Student: The target is a DUF222 domain-containing protein from Mycobacteriales: MFAEADRLDGEARLLEEFAEDRYASSARLYTGGSSAFIRSLSVADDQLKEARALRTEACEYRRVAAFMAEQEQQASPGPARGDE

The starting design is a 93-residue minibinder: SEEEKEDEEEFEKLKKIFETYSELFERFMEGLEEYVEVLDPEAKEEYIKEYEKIKKKMKKAKNKKEASSVMFQFLNLLVKIKKKLKELEKLAQ

Backbone model:
Amino acid sequence: MFAEADRLDGEARLLEEFAEDRYASSARLYTGGSSAFIRSLSVADDQLKEARALRTEACEYRRVAAFMAEQEQQASPGPARGDE
Amino acid sequence: SEEEKEDEEEFEKLKKIFETYSELFERFMEGLEEYVEVLDPEAKEEYIKEYEKIKKKMKKAKNKKEASSVMFQFLNLLVKIKKKLKELEKLAQ
Repeated sequence: MFAEADRLDGEARLLEEFAEDRYASSARLYTGGSSAFIRSLSVADDQLKEARALRTEACEYRRVAAFMAEQEQQASPGPARGDE
Repeated sequence: SEEEKEDEEEFEKLKKIFETYSELFERFMEGLEEYVEVLDPEAKEEYIKEYEKIKKKMKKAKNKKEASSVMFQFLNLLVKIKKKLKELEKLAQ
């Protein structure tokens, strides 16, 4: 689960880089206030939203892994209950 | 009119886009913290001050033209910060 979370964060980083290239190009290529400017920023916005979803999923994988580790610790015989 | 309706839709879209890009700004600030000991810690504080000014301007924006101008300023800030991050990552290699 932790390796999968890292992979998802890596995919999110790539999407963020694509979006960054796009909005940098949009700032140089389009007149502000044009519909073309806004549409180009919307493409980058979609990429950033997808990246956020991947990062949220990665966070969920890490949270579940931590929860499973805690459950295994609680299910194990503890010192207070090691007698029987 | 149809033109006024389209402008209002694009204005609201720019505000939503601004929120998404603000999340990216926050991650850029987190990335700068990794390099702060090597670097110019005043640059991070300066970027935050610039962002707060841009955020206030977006709150005051009343139409598509004003919001687009603010968004353009924000894009220039994000580009500047990314260039700084790339320089830092290169030095860390």

How does it sit?

Tutor: All structures and binding effects here are computed predictions, not measurements. The binder uses its first and third helices. Its Leu14, Ile17, Tyr21, Leu24 and Leu75 cover a largely hydrophobic strip that includes target Tyr23, Ile38, Leu41 and Leu48, with hydrogen bonds and salt bridges around it. Each round mutates the parent, the best binder so far.

Student: Up, down or flat: how does T20R with S68H affect predicted binding?

Tutor: Down, sharply. In helix 1, binder Thr20 hydrogen-bonds to target Asp45 and rests against target Leu48, while Ser68 in binder helix 3 grazes target Gly32, Gly33, Phe37 and Ile38. The variant cannot be placed reliably. Both larger residues may crowd the interface, but their effects are inseparable.

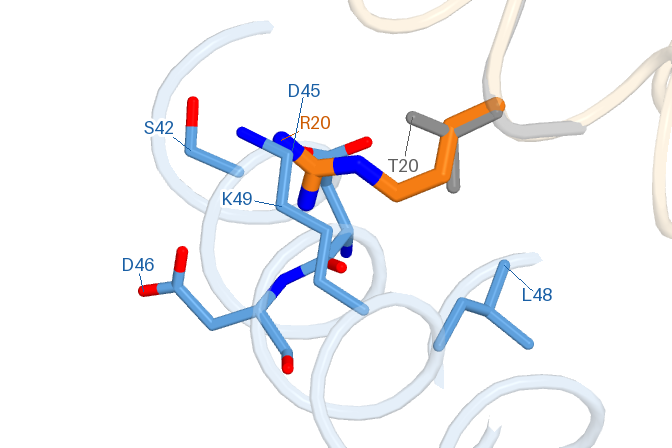
T20R overlaid on the parent's pose near target Asp45 and Leu48, with the old side chain gray, the new one orange and target residues blue. Throughout, dashed lines are the polar contacts of just the one model drawn; the description keeps to bonds found in a majority of the models.

Student: Would you expect E10D with L14G to destabilise the complex?

Tutor: Yes, it is likely much less stable. Binder Glu10 and Leu14, in helix 1, both touch target Ile38, and the glutamate hydrogen-bonds to target Ser35. The new contacts are uncertain, but aspartate has less reach, and glycine removes a hydrophobic side chain and tends to loosen helices.

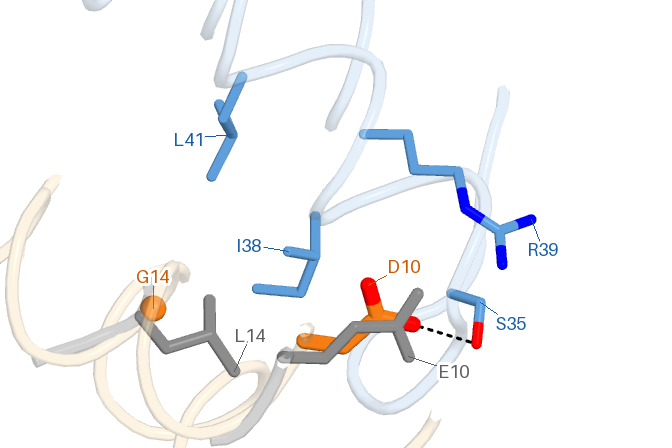
E10D and L14G near target Ser35 and Ile38.

Student: Does L24H render the binder less effective?

Tutor: Yes, far less effective in the prediction. Binder Leu24, in helix 1, lies against target Tyr23 and Leu48. Histidine leaves target Tyr23, touches target Glu16 and hydrogen-bonds to target Glu20. Meanwhile, binder Tyr21 loses its hold on target Leu41 and Asp45, so the cost may lie in disturbing that neighbour.

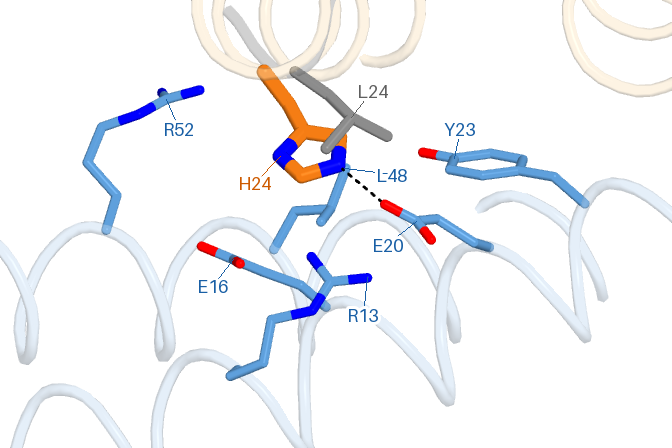
L24H near target Glu16, Glu20, Tyr23 and Leu48.

Student: Is predicted binding up, down or flat with K83E?

Tutor: Down, by a lot. Neither lysine nor glutamate at this helix 3 position makes lasting contact with the target, so the contacts do not explain the loss.

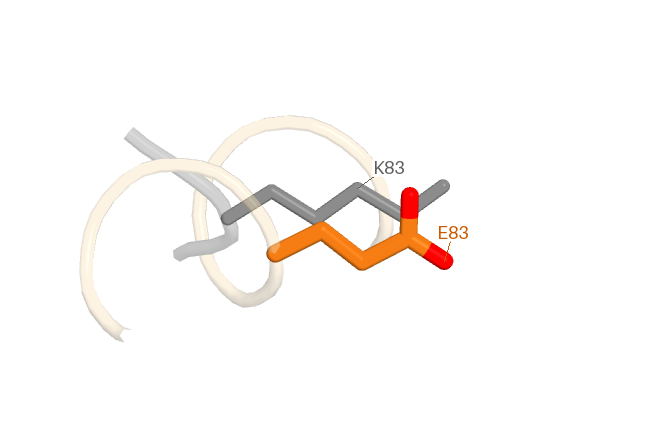
K83E, with no target residue close enough to draw.

Student: Would you expect K13I with V79Y to destabilise the complex?

Tutor: Yes, the predicted loss is large. Binder Lys13, in helix 1, only brushes target Ile38 and Ser42, while binder Val79, in helix 3, fits against target Tyr23 and Ala24. No dependable arrangement emerges. Tyrosine may be too bulky there, though K13I could also contribute.

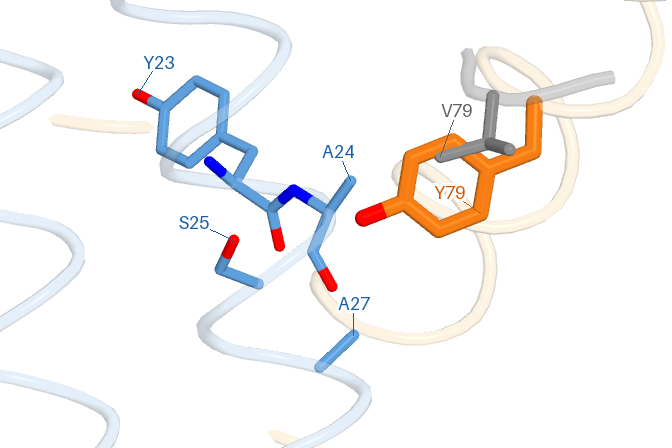
V79Y near target Tyr23, Ala24 and Ala27.

Student: Does K13Y with E23Y make the binder less effective?

Tutor: Yes, it is predicted to bind much less well. Binder Glu23, in helix 1, forms a salt bridge with target Arg52, which tyrosine cannot do, and K13Y adds a ring near target Ile38. With the variant's placement unresolved, neither mutation can be singled out.

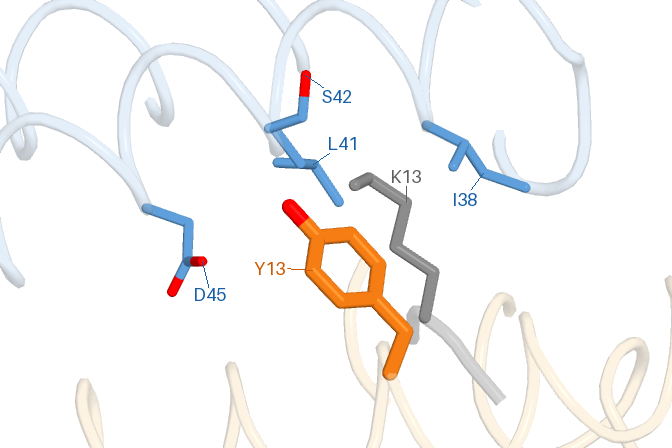
K13Y near target Ile38, Leu41 and Ser42.

Student: Up, down or flat for E23D?

Tutor: Flat, as computed, so the parent stays. The shorter aspartate no longer lies against target Arg52 but keeps the salt bridge, suggesting that glutamate's extra length adds little.

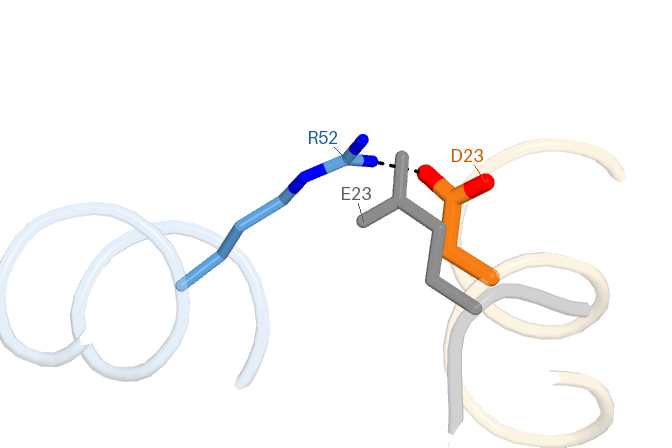
E23D beside target Arg52.

Student: Would you expect M71F to destabilise the complex?

Tutor: Yes, it is likely strongly destabilised. Binder Met71, in helix 3, just reaches target Leu41. There is no trustworthy picture of the new contacts, but a rigid ring may not fit where flexible methionine does.

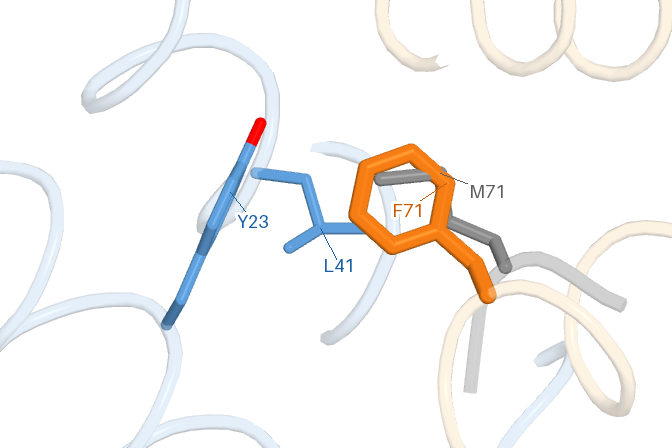
M71F near target Tyr23 and Leu41.

Student: Does L75P render the binder less effective?

Tutor: Yes, modelled binding is far worse. Binder Leu75, in helix 3, nestles among target Tyr23, Ala27, Phe37 and Leu41, whereas the variant finds no convincing fit. Proline lacks the backbone hydrogen-bond donor a helix needs, and probably distorts this central contact.

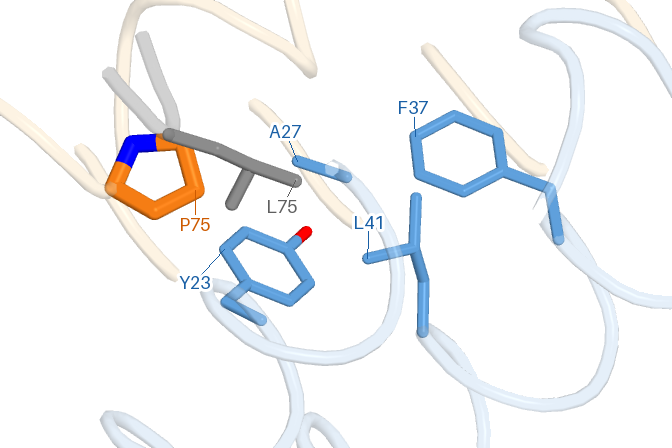
L75P among target Tyr23, Ala27, Phe37 and Leu41.

Student: Up, down or flat: what does Y21F do to predicted binding?

Tutor: Up, and this variant becomes the parent. Binder Tyr21, in helix 1, touches target Tyr23, Leu41, Asp45 and Leu48, and hydrogen-bonds to the backbone of target Leu41. Phenylalanine loses that bond and sits against target Tyr23, Ala44 and Leu48. Binder Glu23 also eases away from target Arg52, keeping its salt bridge. This mostly nonpolar patch may suit a plain ring, since burying a hydroxyl can cost more than its hydrogen bond repays.

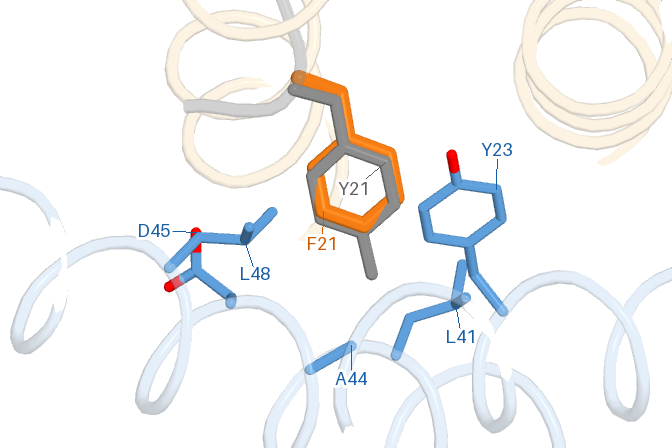
Y21F near target Tyr23, Leu41, Ala44 and Leu48.

Student: Would you expect K82R to destabilise the complex?

Tutor: No, predicted stability stays about the same. At this helix 3 position, both lysine and arginine touch target Glu20 and form a salt bridge with it. Binder Lys86 gains a bridge to the same glutamate, without evident benefit. The parent keeps lysine.

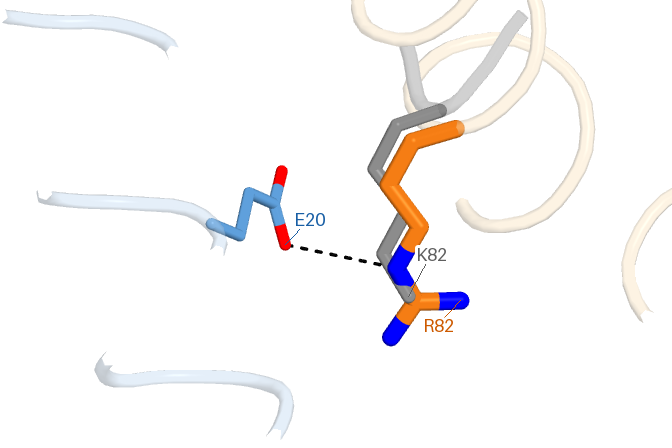
K82R beside target Glu20.

Student: Does L14M with L78S make the binder less effective?

Tutor: Yes, expected binding falls steeply. Binder Leu14 covers target Ile38, and binder Leu78, in helix 3, meets target Tyr23. How the variant sits is unclear. Small, polar serine may leave the target's ring exposed, but methionine could share the blame.

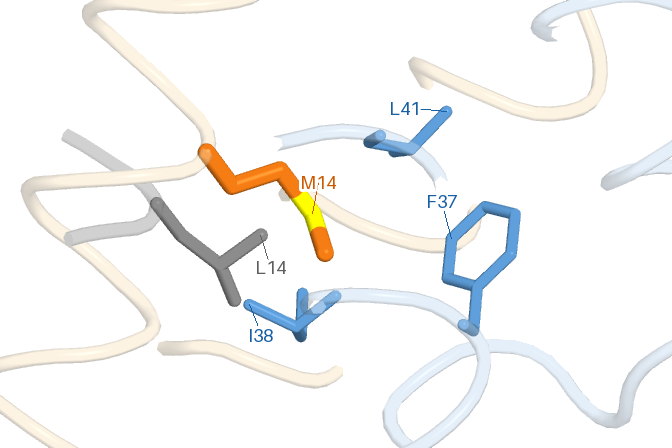
L14M near target Phe37, Ile38 and Leu41.

Student: Up, down or flat for K13E with L24F?

Tutor: Down, with a large predicted loss. Binder Glu13 puts a negative charge near target Asp45, and binder Phe24 trades target Tyr23 for target Glu20. Binder Leu78 and Val79 also lose target Tyr23, and binder Phe21 loses target Leu48. Repulsion and disturbed packing may together outweigh the new contacts of binder Phe72 with target Phe37 and binder Lys82 with target Asp21.

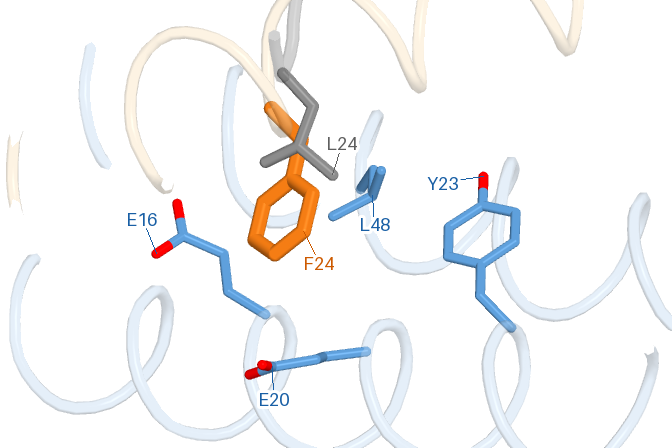
L24F near target Glu20, Tyr23 and Leu48.

Student: Would you expect L24H to destabilise the complex in the Y21F parent?

Tutor: No, stability likely stays about the same, and the mutation is not kept. Histidine again leaves target Tyr23 and hydrogen-bonds to target Glu20. Binder Phe21 loses target Leu48 and binder Arg27 loses its bridge to target Glu16, while binder Met71 settles against target Leu41. The same mutation is very costly beside binder Tyr21, perhaps because that residue has a hydrogen bond to lose. A mutation's effect can depend on its neighbours.

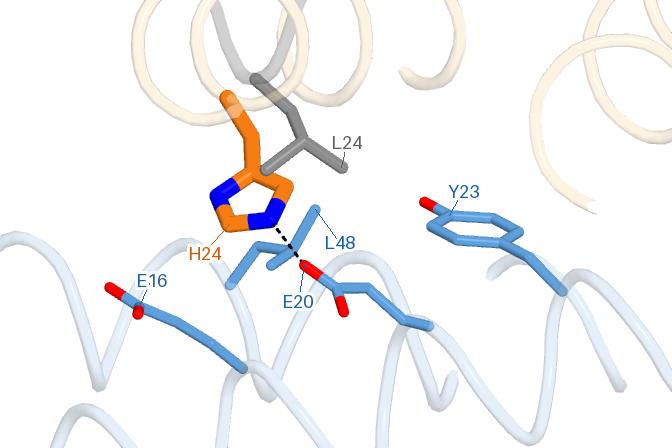
L24H near target Glu16, Glu20, Tyr23 and Leu48.

Student: Does E10L with K82Y render the binder less effective?

Tutor: Yes, far less, according to the prediction. Leucine cannot reproduce binder Glu10's hydrogen bond to target Ser35, nor tyrosine binder Lys82's salt bridge to target Glu20. Either loss could matter, though the variant's geometry is too uncertain to tell.

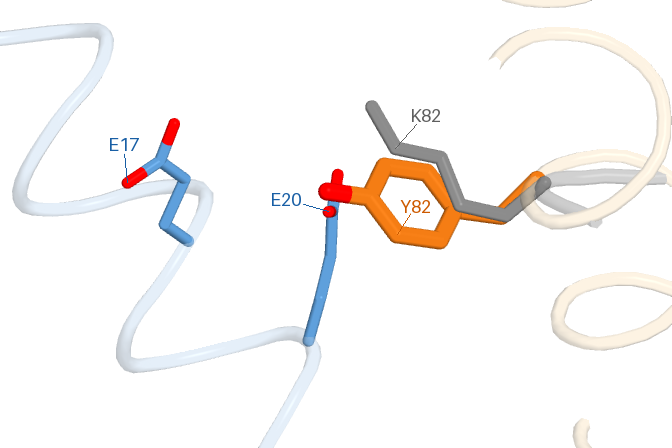
K82Y overlaid on the parent's pose near target Glu17 and Glu20.

Student: Is predicted binding up, down or flat with I17K?

Tutor: Down, heavily. Binder Ile17, in helix 1, presses against target Leu41 and Asp45. Lysine might seem a good partner for the aspartate, but no reliable complex emerges. Putting a charge into hydrophobic packing probably costs more than a salt bridge could return.

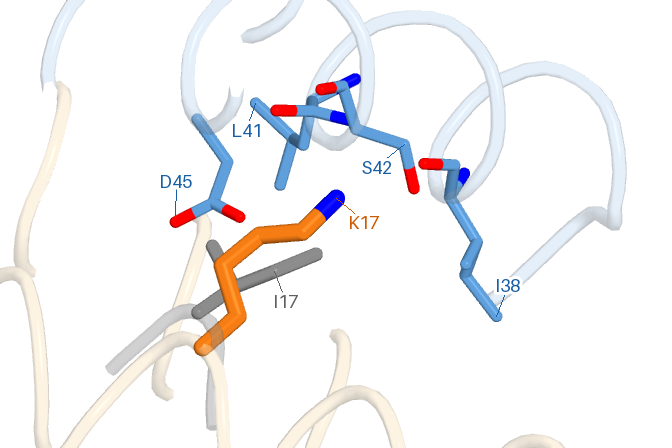
I17K overlaid on the parent's pose near target Leu41 and Asp45.

Student: Would you expect I17R with L78V to destabilise the complex?

Tutor: Yes, severe destabilisation is predicted. The new contacts are unresolved, but arginine would again bring charge beside target Leu41, and valine may fall short of target Tyr23. This agrees with the earlier losses involving these positions without isolating either mutation.

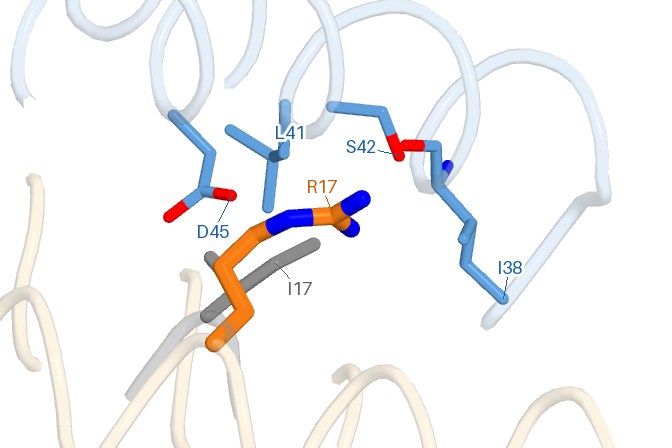
I17R overlaid on the parent's pose near target Leu41 and Asp45.

Student: Does E23M make the binder less effective?

Tutor: No, it is modelled as about equally effective, and the parent stays. Methionine gives up the salt bridge and leans against target Arg52 instead, while binder Phe72 gains contact with target Phe37. That bridge appears replaceable.

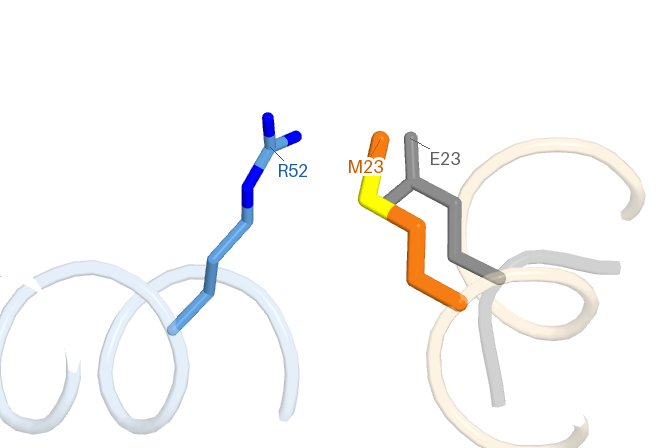
E23M beside target Arg52.

Student: Up, down or flat: how does F25N with L75I affect predicted binding?

Tutor: Up, and both mutations are carried forward. Binder position 25, in helix 1, has no persistent target contact before or after. Binder Ile75 keeps leucine's partners, target Tyr23, Ala27, Phe37 and Leu41. Binder Phe21 and Met71 now close onto target Leu41, while binder Val79 loses target Tyr23. A snugger fit around that target leucine may explain the gain, but neither mutation can take sole credit.

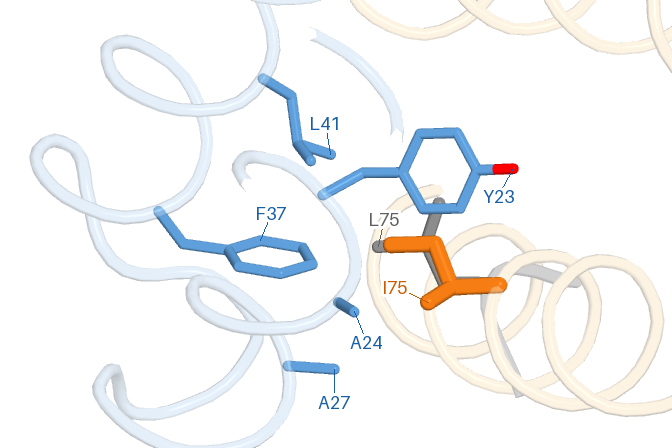
L75I among target Tyr23, Ala27, Phe37 and Leu41.

Student: Which design is best overall?

Tutor: The one carrying Y21F, F25N and L75I, which has a confidently modelled interface and is predicted to bind far better than the start: SEEEKEDEEEFEKLKKIFETFSELNERFMEGLEEYVEVLDPEAKEEYIKEYEKIKKKMKKAKNKKEASSVMFQFINLLVKIKKKLKELEKLAQ

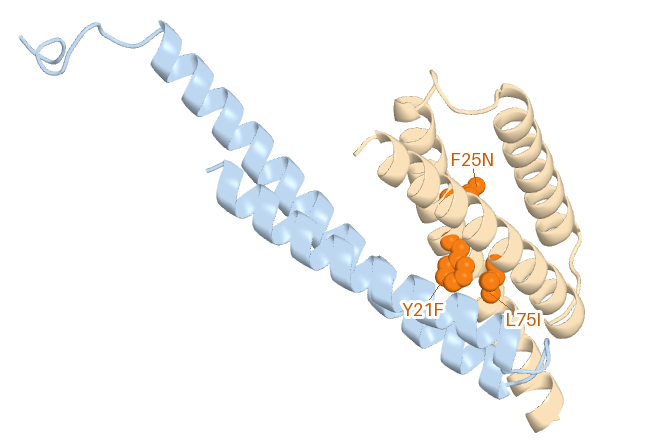
The whole final complex, with the target pale blue, the binder pale orange and the Y21F, F25N and L75I side chains as orange spheres.

Student: What does this target want from a binder?

Tutor: The predictions favor close, nonpolar cover of target Tyr23, Phe37, Ile38, Leu41 and Leu48. On the binder, that means phenylalanine over tyrosine at 21, hydrophobic Ile17, flexible Met71 and an aliphatic residue at 75, where isoleucine does best in company with Asn25. Binder Leu14, Leu24, Leu78 and Val79 complete the surface.

Around it, the favored design keeps hydrogen bonds from binder Glu10 to target Ser35 and binder Thr20 to target Asp45, although both are only mutated in pairs. Lysine or arginine at binder position 82 suits target Glu20, while binder position 23 accepts glutamate, aspartate or methionine opposite target Arg52.

Within the binder, the predictions argue against positive charge at 17, phenylalanine at 71, proline at 75, histidine at 24 alongside Tyr21 and, for unclear reasons, glutamate at 83. More tentatively, the paired mutations caution against enlarging its residues 20, 24 and 79 or shrinking 14 and 78.